# Side-chain swaps in a nanobody against a PRD domain protein

Target, PRD domain protein EF_0829/AHA_3910 from Morganellaceae: MVKNNLEPMEVTKELLLTISDRLKEIGSYTTNIQQQMMESHVKAMVLRAKTGELLPAVDKSLFTDISLESMQLAEQIINMLPGLAIEEAWLLSVHFEIARANS

Starting nanobody (VHH): QVQLQESGGGLVQPGGSLRLSCAASGSISNVFAVGWYRQTPGNQRELVATILFGLRPRYADSLKGRFTISRENAENTVYLQMNSLKPEDTAIYYCKYATWDESGGAVEYWGQGTQVTVSS

This is the structural model for those sequences.
Amino acid sequence: MVKNNLEPMEVTKELLLTISDRLKEIGSYTTNIQQQMMESHVKAMVLRAKTGELLPAVDKSLFTDISLESMQLAEQIINMLPGLAIEEAWLLSVHFEIARANS
Amino acid sequence: QVQLQESGGGLVQPGGSLRLSCAASGSISNVFAVGWYRQTPGNQRELVATILFGLRPRYADSLKGRFTISRENAENTVYLQMNSLKPEDTAIYYCKYATWDESGGAVEYWGQGTQVTVSS
């Protein structure tokens, strides 16, 4: 669990380093554009954890074919922040699944 | 602002084929998924096929092998090829795009729908 008193920028950097390490462990990588989109997503996710703002509803069926590996990584990352709904893991996992498809 | 329009529906005999298309108008960015859904009166929309960008297409189990989803990046168009049509495929077919918003959430865009009727 990331400390609740860290600034959003510092928390975002910590999460992105964790993601980078985990992707390297599974032989995956992001392209420049993919990385920019993922960083923007993680920044916004961190802010939602701080403010309590909720995500809009999302169609669960879009995520039925996300690999177990990508979903487990996403769950690990969201659990480093307090109070995030499971839908955060579904959306975050797309970034990891796309990275896996690069290799 | 994005508007989606389906075309290619109509009346077809059992065993026939149709190709549906879905064109997105305007500038669309940050799309991470496209899909086709269908709906009969009194029922919820059900998944037919999806593409998460970067992955192979996925289909509802009951439709595997008869339908093929594809995507044309240069035309901002997604297609559904429907072969070996059966009367139970009669429905309104909708396309959907899912895009990232600025906050890392999803915005879903639905088309207007196109009627497919398979008459025996």

The target site spans helical stretches at Met37 to Arg48 and Leu91 to Ala101, plus a partly helical segment from Leu55 to Ile66. Numbering is sequential along each chain, not by an antibody scheme, and residues belong to the binder unless marked as the target's. All structures and binding effects here are inferred by computation rather than observed. Each variant is built on the running best and compared with it.

## The rim of the interface

Problem: Phe53 in CDR2 only grazes target Ile98. What does F53T do?

Solution: The swap is predicted to be beneficial and joins the running best. Thr53 also just grazes target Ile98, and Leu52 loses target Val94, so the contacts do not explain the gain.

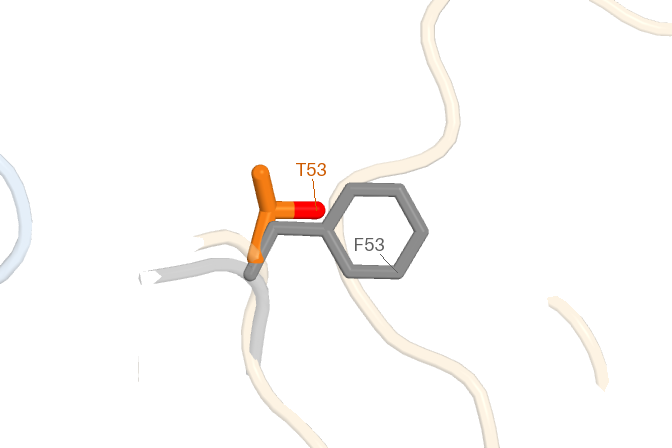
F53T, with the old side chain gray and the new one orange; target residues, blue in these close-ups, are too distant to appear. Each close-up shows one of several predicted models, with close polar atoms joined by dashes; some don't hold up in repeat predictions, and the text doesn't count them.

Problem: Glu108 in CDR3 packs against target Leu62 and hydrogen-bonds to the backbone of target Asp59, despite their like charges. How does E108L fare?

Solution: It is predicted to be deleterious, and no reliable pose emerges. Leucine removes the charge repulsion but cannot make the hydrogen bond, which may matter more.

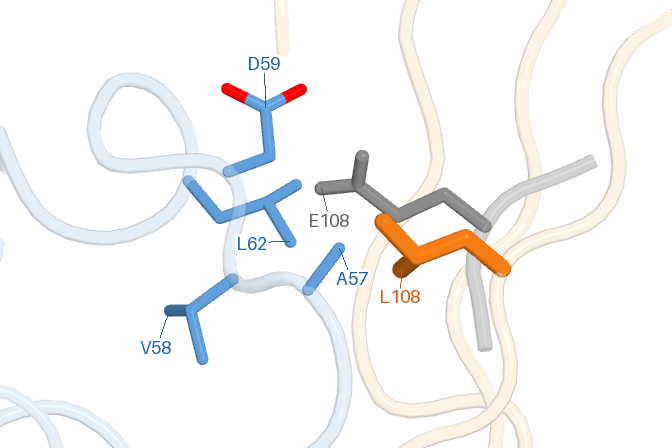
E108L beside target Ala57, Val58, Asp59 and Leu62.

Problem: Glu102 in CDR3 brushes target Ser40. What follows from E102S?

Solution: The predicted effect is neutral, so Glu102 stays. Serine makes the same faint contact, while Arg58 picks up target Thr64. The glutamate side chain probably contributes little.

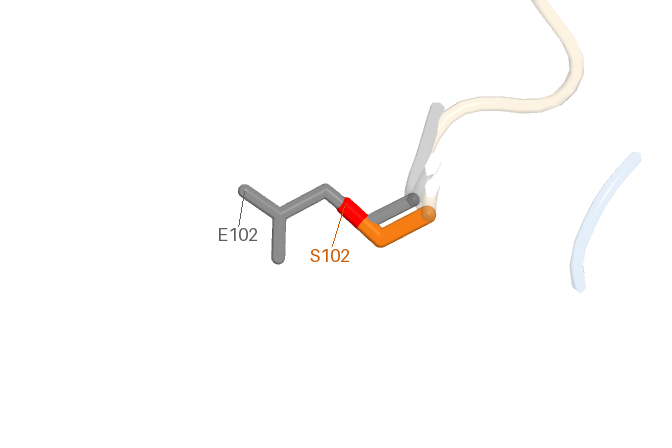
E102S, with no target residue near enough to draw.

Problem: Ala33 in CDR1 lightly touches target Leu62, as Thr50 in CDR2 does target Asp65. What about A33M+T50V?

Solution: The pair is predicted to be strongly deleterious, with no dependable pose. Methionine may crowd the interface, or the threonine hydroxyl may be missed; the effects cannot be separated.

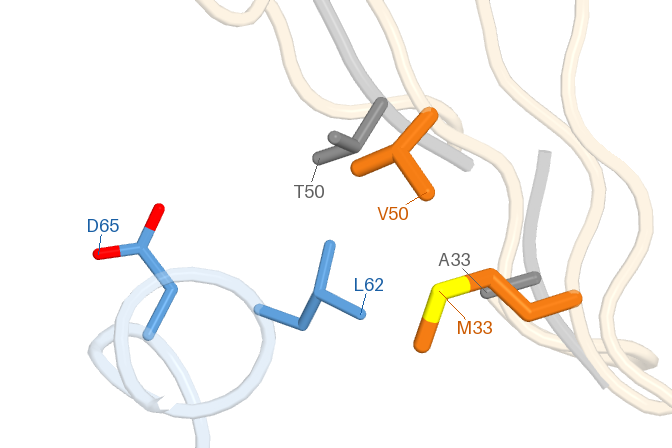
A33M+T50V near target Leu62 and Asp65.

Problem: The backbone of Ser103 in CDR3 hydrogen-bonds to target Arg48. Does S103D change anything?

Solution: It is predicted to be neutral and is not kept. Asp103 retains the backbone bond, which needs no particular side chain, and forms no salt bridge.

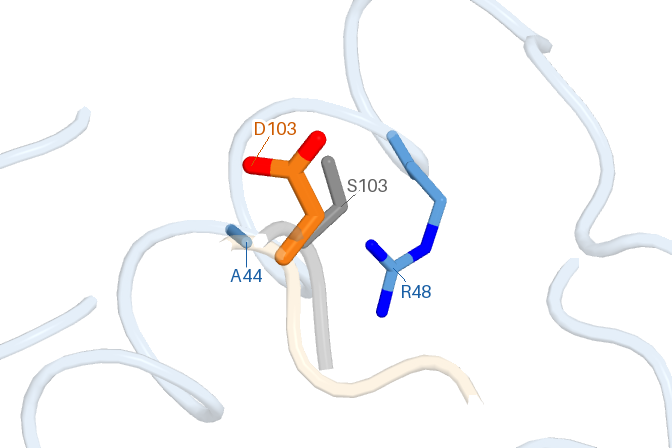
S103D beside target Ala44 and Arg48.

Problem: Thr53 grazes target Ile98, and Ala106 in CDR3 grazes target Val58 and Leu91. How does T53L+A106I compare?

Solution: The variant is predicted to be deleterious, and its pose is uncertain. Either larger side chain might fit poorly, even among hydrophobic neighbours.

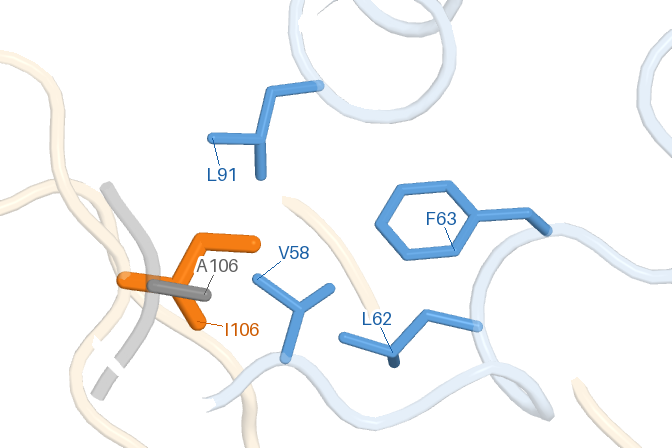
A106I near target Val58, Leu62, Phe63 and Leu91.

## CDR2 and the helix bearing target Val94

Problem: Gly54 scarcely reaches target Ala101. What does G54P do?

Solution: Proline is predicted to be beneficial and is carried forward. It packs against target Glu97, Ile98 and Ala101. Ala33 and Leu52 gain target Leu62, and Phe32 gains target Phe63, although Asn30 loses target Met37. The ring likely adds nonpolar surface while stiffening the loop.

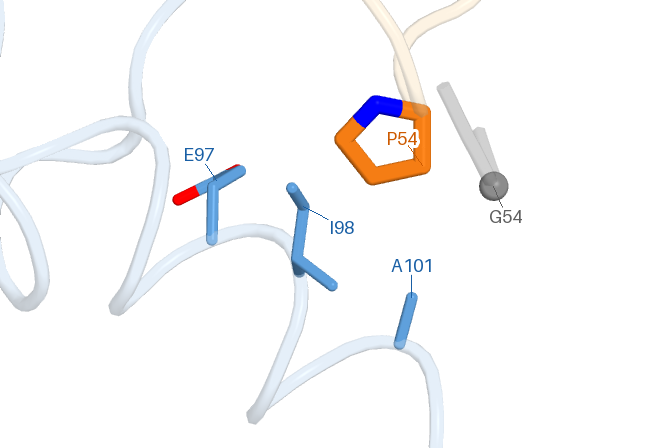
G54P with target Glu97, Ile98 and Ala101.

Problem: Leu52 nestles among target Leu62, Phe63, Ile66 and Val94, while Ser103 bonds to target Arg48 through its backbone. What comes of L52F+S103G?

Solution: Together they are predicted to be strongly deleterious. Gly103 keeps the bond, but Phe52 holds only target Ile66 and Val94, and Glu108 loses its hydrogen bond. The flat ring may suit this patch less than leucine does, though glycine could also loosen CDR3.

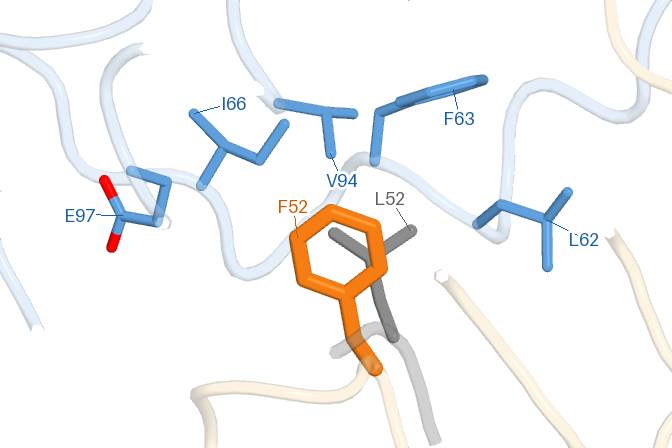
L52F among target Leu62, Phe63, Ile66, Val94 and Glu97.

## CDR3 and its surroundings

Problem: Lys96 forms a salt bridge with target Asp59. Gly104 skims target His41 and Leu91, and Ala106 skims target Val58 and Leu91. What does K96R+G104S+A106W do?

Solution: The combination is predicted to be deleterious. Trp106 packs on target Leu55 and Leu91, but Ser104 only brushes target Ala44 and Arg48, and Arg96 forms no bridge. Packing on target Leu62 and Phe63 also thins. These losses plausibly outweigh the tryptophan's contacts.

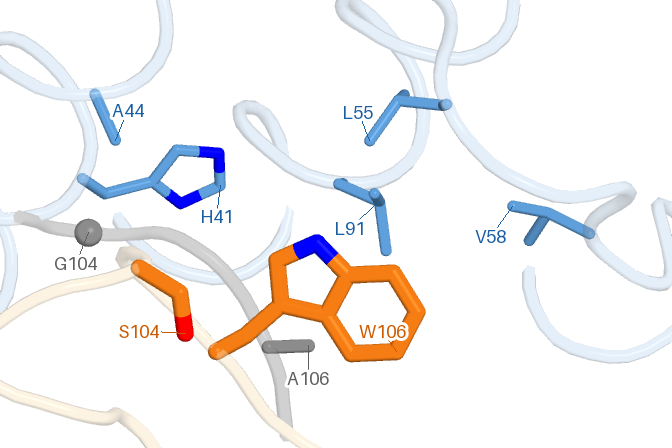
A106W and G104S near target His41, Ala44, Leu55, Val58 and Leu91, with the old binder laid onto the new pose.

Problem: Gly104 lies just within reach of target His41 and Leu91. How does G104F fare?

Solution: The prediction is neutral, and glycine remains. Phe104 packs on target Met37, Ser40 and His41, while Ala33 and Leu52 lose target Leu62 and Leu52 also loses target Phe63. Gains and losses seem to cancel.

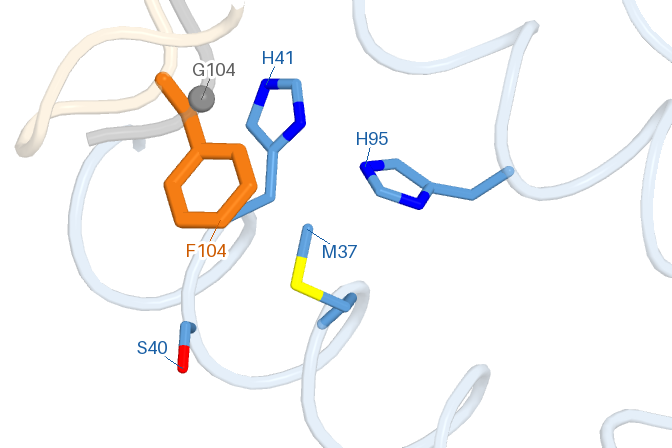
G104F beside target Met37, Ser40, His41 and His95.

Problem: Thr50 now rests on target Leu62, and Ser103 has its backbone bond to target Arg48. What about T50F+S103P?

Solution: This pair is predicted to be strongly deleterious. Phe50 lies against target Asp65 instead, Leu52 loses target Leu62 and Phe63, and Pro103 lacks the hydrogen bond. Bulk at 50, a constrained backbone at 103, or both could be responsible.

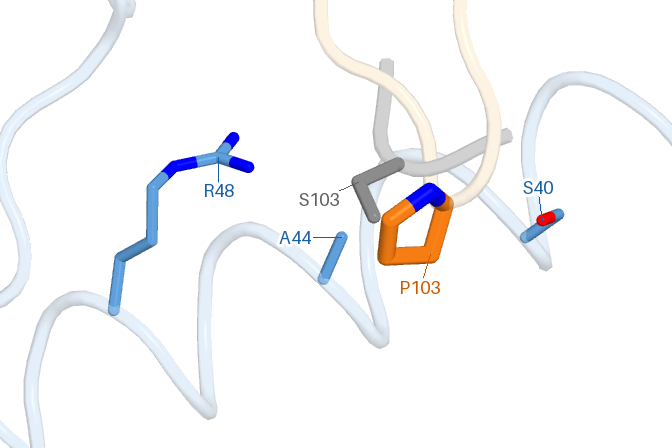
S103P near target Ser40, Ala44 and Arg48.

Problem: Trp100 packs against target Met37, His41, Leu91, Val94 and His95. What follows from W100V?

Solution: Valine is predicted to be deleterious. It reaches only target Val94, the pose shifts, and framework Tyr37 loses its hydrogen bond to target Asp59. The broad indole probably anchors the binder by spanning the helices.

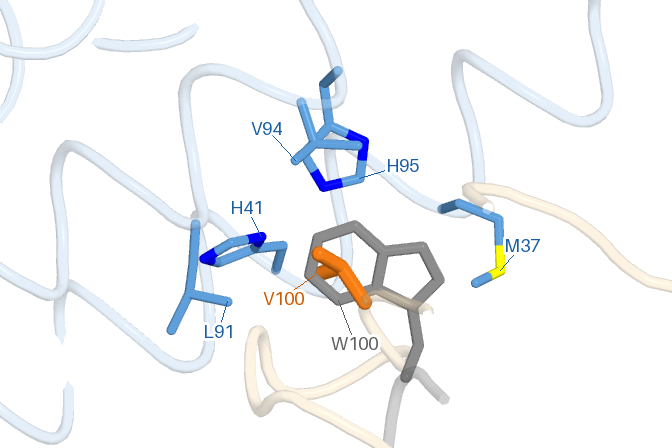
W100V among target Met37, His41, Leu91, Val94 and His95.

Problem: Ala98 makes slight contact with target Leu62. What does A98L do?

Solution: It is predicted to be beneficial and enters the running best. Leu98 still only brushes target Leu62. Asn30 regains target Met37, but packing on target Leu62 and Phe63 declines elsewhere, so the contacts offer no clear explanation.

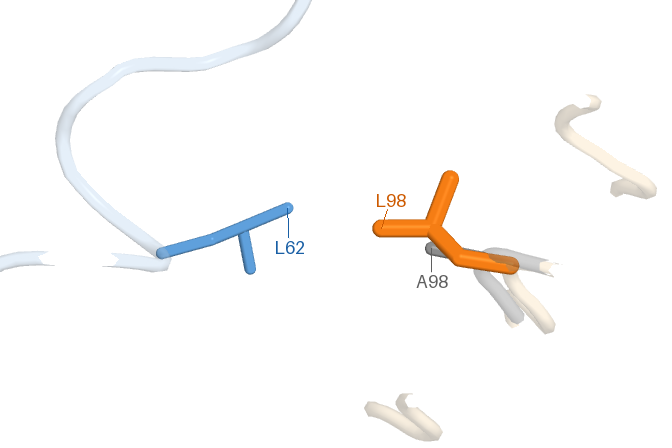
A98L beside target Leu62.

Problem: Ser103 bonds to target Arg48, Gly105 grazes target Leu55 and Leu91, and Glu108 now has no stable partner. How does S103D+G105N+E108N compare?

Solution: The trio is predicted to be beneficial and is kept. Asp103 gives up its bond, but Asn105 hydrogen-bonds to target Arg48, and Asn108 to the backbone of target Ala57. Uncharged amides may suit this polar edge near target Asp59. S103D alone was neutral earlier, which hints at the asparagines without isolating either.

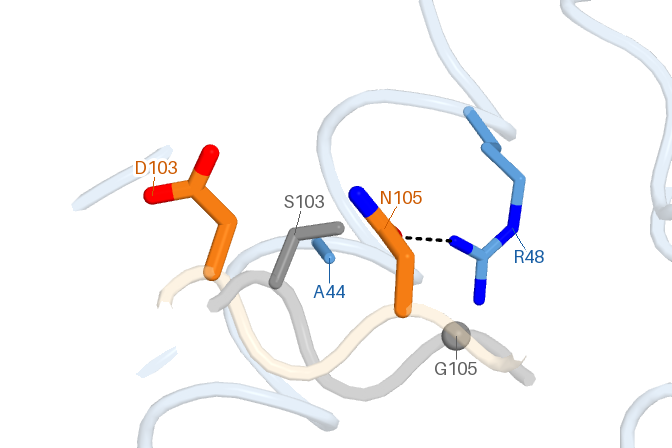
S103D and G105N near target Ala44 and Arg48, with the old binder laid onto the new pose.

## Packing across the loops

Problem: Phe32 in CDR1 packs on target Val94, and Ala106 now packs on target Leu91. What comes of F32I+A106P?

Solution: Predicted to be beneficial, this variant becomes the running best. Ile32 keeps target Val94, though Trp100 loses it, and Pro106 contacts target Leu55, Pro56 and Leu91. Ala33 and framework Leu47 gain target Leu62. Compact nonpolar side chains may seat the binder better, but neither swap is tested alone.

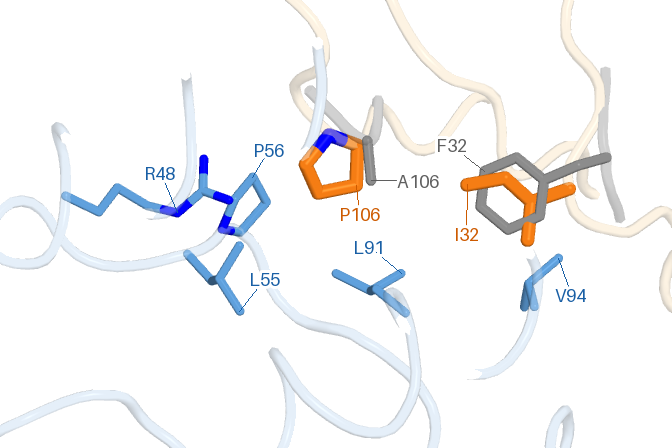
A106P and F32I with target Arg48, Leu55, Pro56, Leu91 and Val94.

Problem: Trp100 rests on target Met37, His41, Leu91 and His95, and Asn105 bonds to target Arg48. What does W100S+N105I do?

Solution: The pair is predicted to be deleterious. Ser100 finds no lasting contact, and Ile105 trades the hydrogen bond for packing on target Pro56, although Asp103 bonds to target Arg48 through its backbone. Given W100V, losing the indole is probably part of the cost.

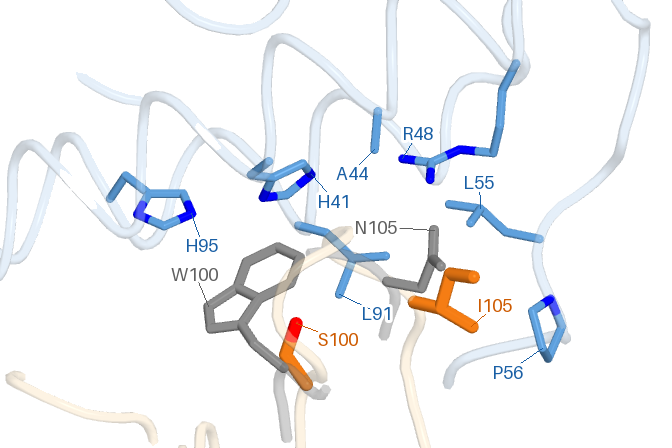
W100S+N105I among target His41, Ala44, Arg48, Leu55, Pro56, Leu91 and His95.

Problem: Pro54 lies against target Glu97, Ile98 and Ala101. How does P54D fare?

Solution: Aspartate is predicted to be deleterious. It holds no steady contact, and binder Leu55 loses target Asp65 and Ile66. A carboxylate likely suits neither the nonpolar surface nor nearby target Glu97.

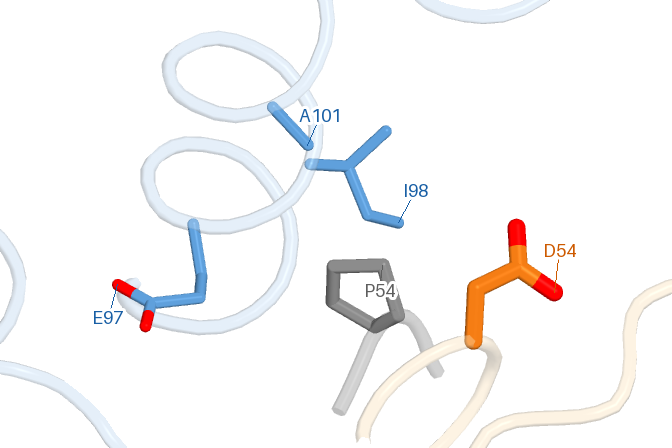
P54D beside target Glu97, Ile98 and Ala101.

## What the target wants

The best design carries F32I+F53T+G54P+A98L+S103D+G105N+A106P+E108N. It is predicted to be far better than the start, with a confidently modelled interface.

Final sequence: QVQLQESGGGLVQPGGSLRLSCAASGSISNVIAVGWYRQTPGNQRELVATILTPLRPRYADSLKGRFTISRENAENTVYLQMNSLKPEDTAIYYCKYLTWDEDGNPVNYWGQGTQVTVSS

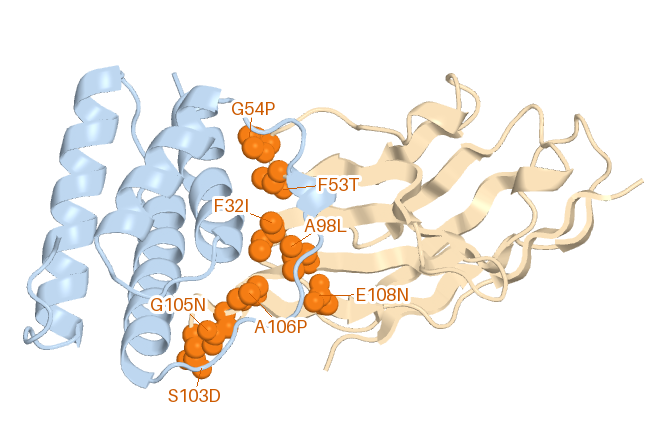
The final complex, with the target pale blue, the binder pale orange and side chains that differ from the start as orange spheres.

The predictions favor a nonpolar core: a large aromatic, Trp100, against target Met37, His41, Leu91 and His95; aliphatic Leu52 on target Phe63, Ile66 and Val94; and Pro54 on target Glu97, Ile98 and Ala101. They also favor Thr53 and Leu98, for reasons the contacts leave unclear.

With support only from combined swaps, they favor Ile32 on target Val94, Pro106 by target Leu55 and Pro56, small residues at 33 and 50 near target Leu62, and amides at 105 and 108 bonding to target Arg48 and the target Ala57 backbone. Positions 102 and 104 look more tolerant.

The predictions argue against shrinking Trp100, placing an acid at 54 or putting leucine at 108 and, less certainly, against aromatic bulk at 50 or 52.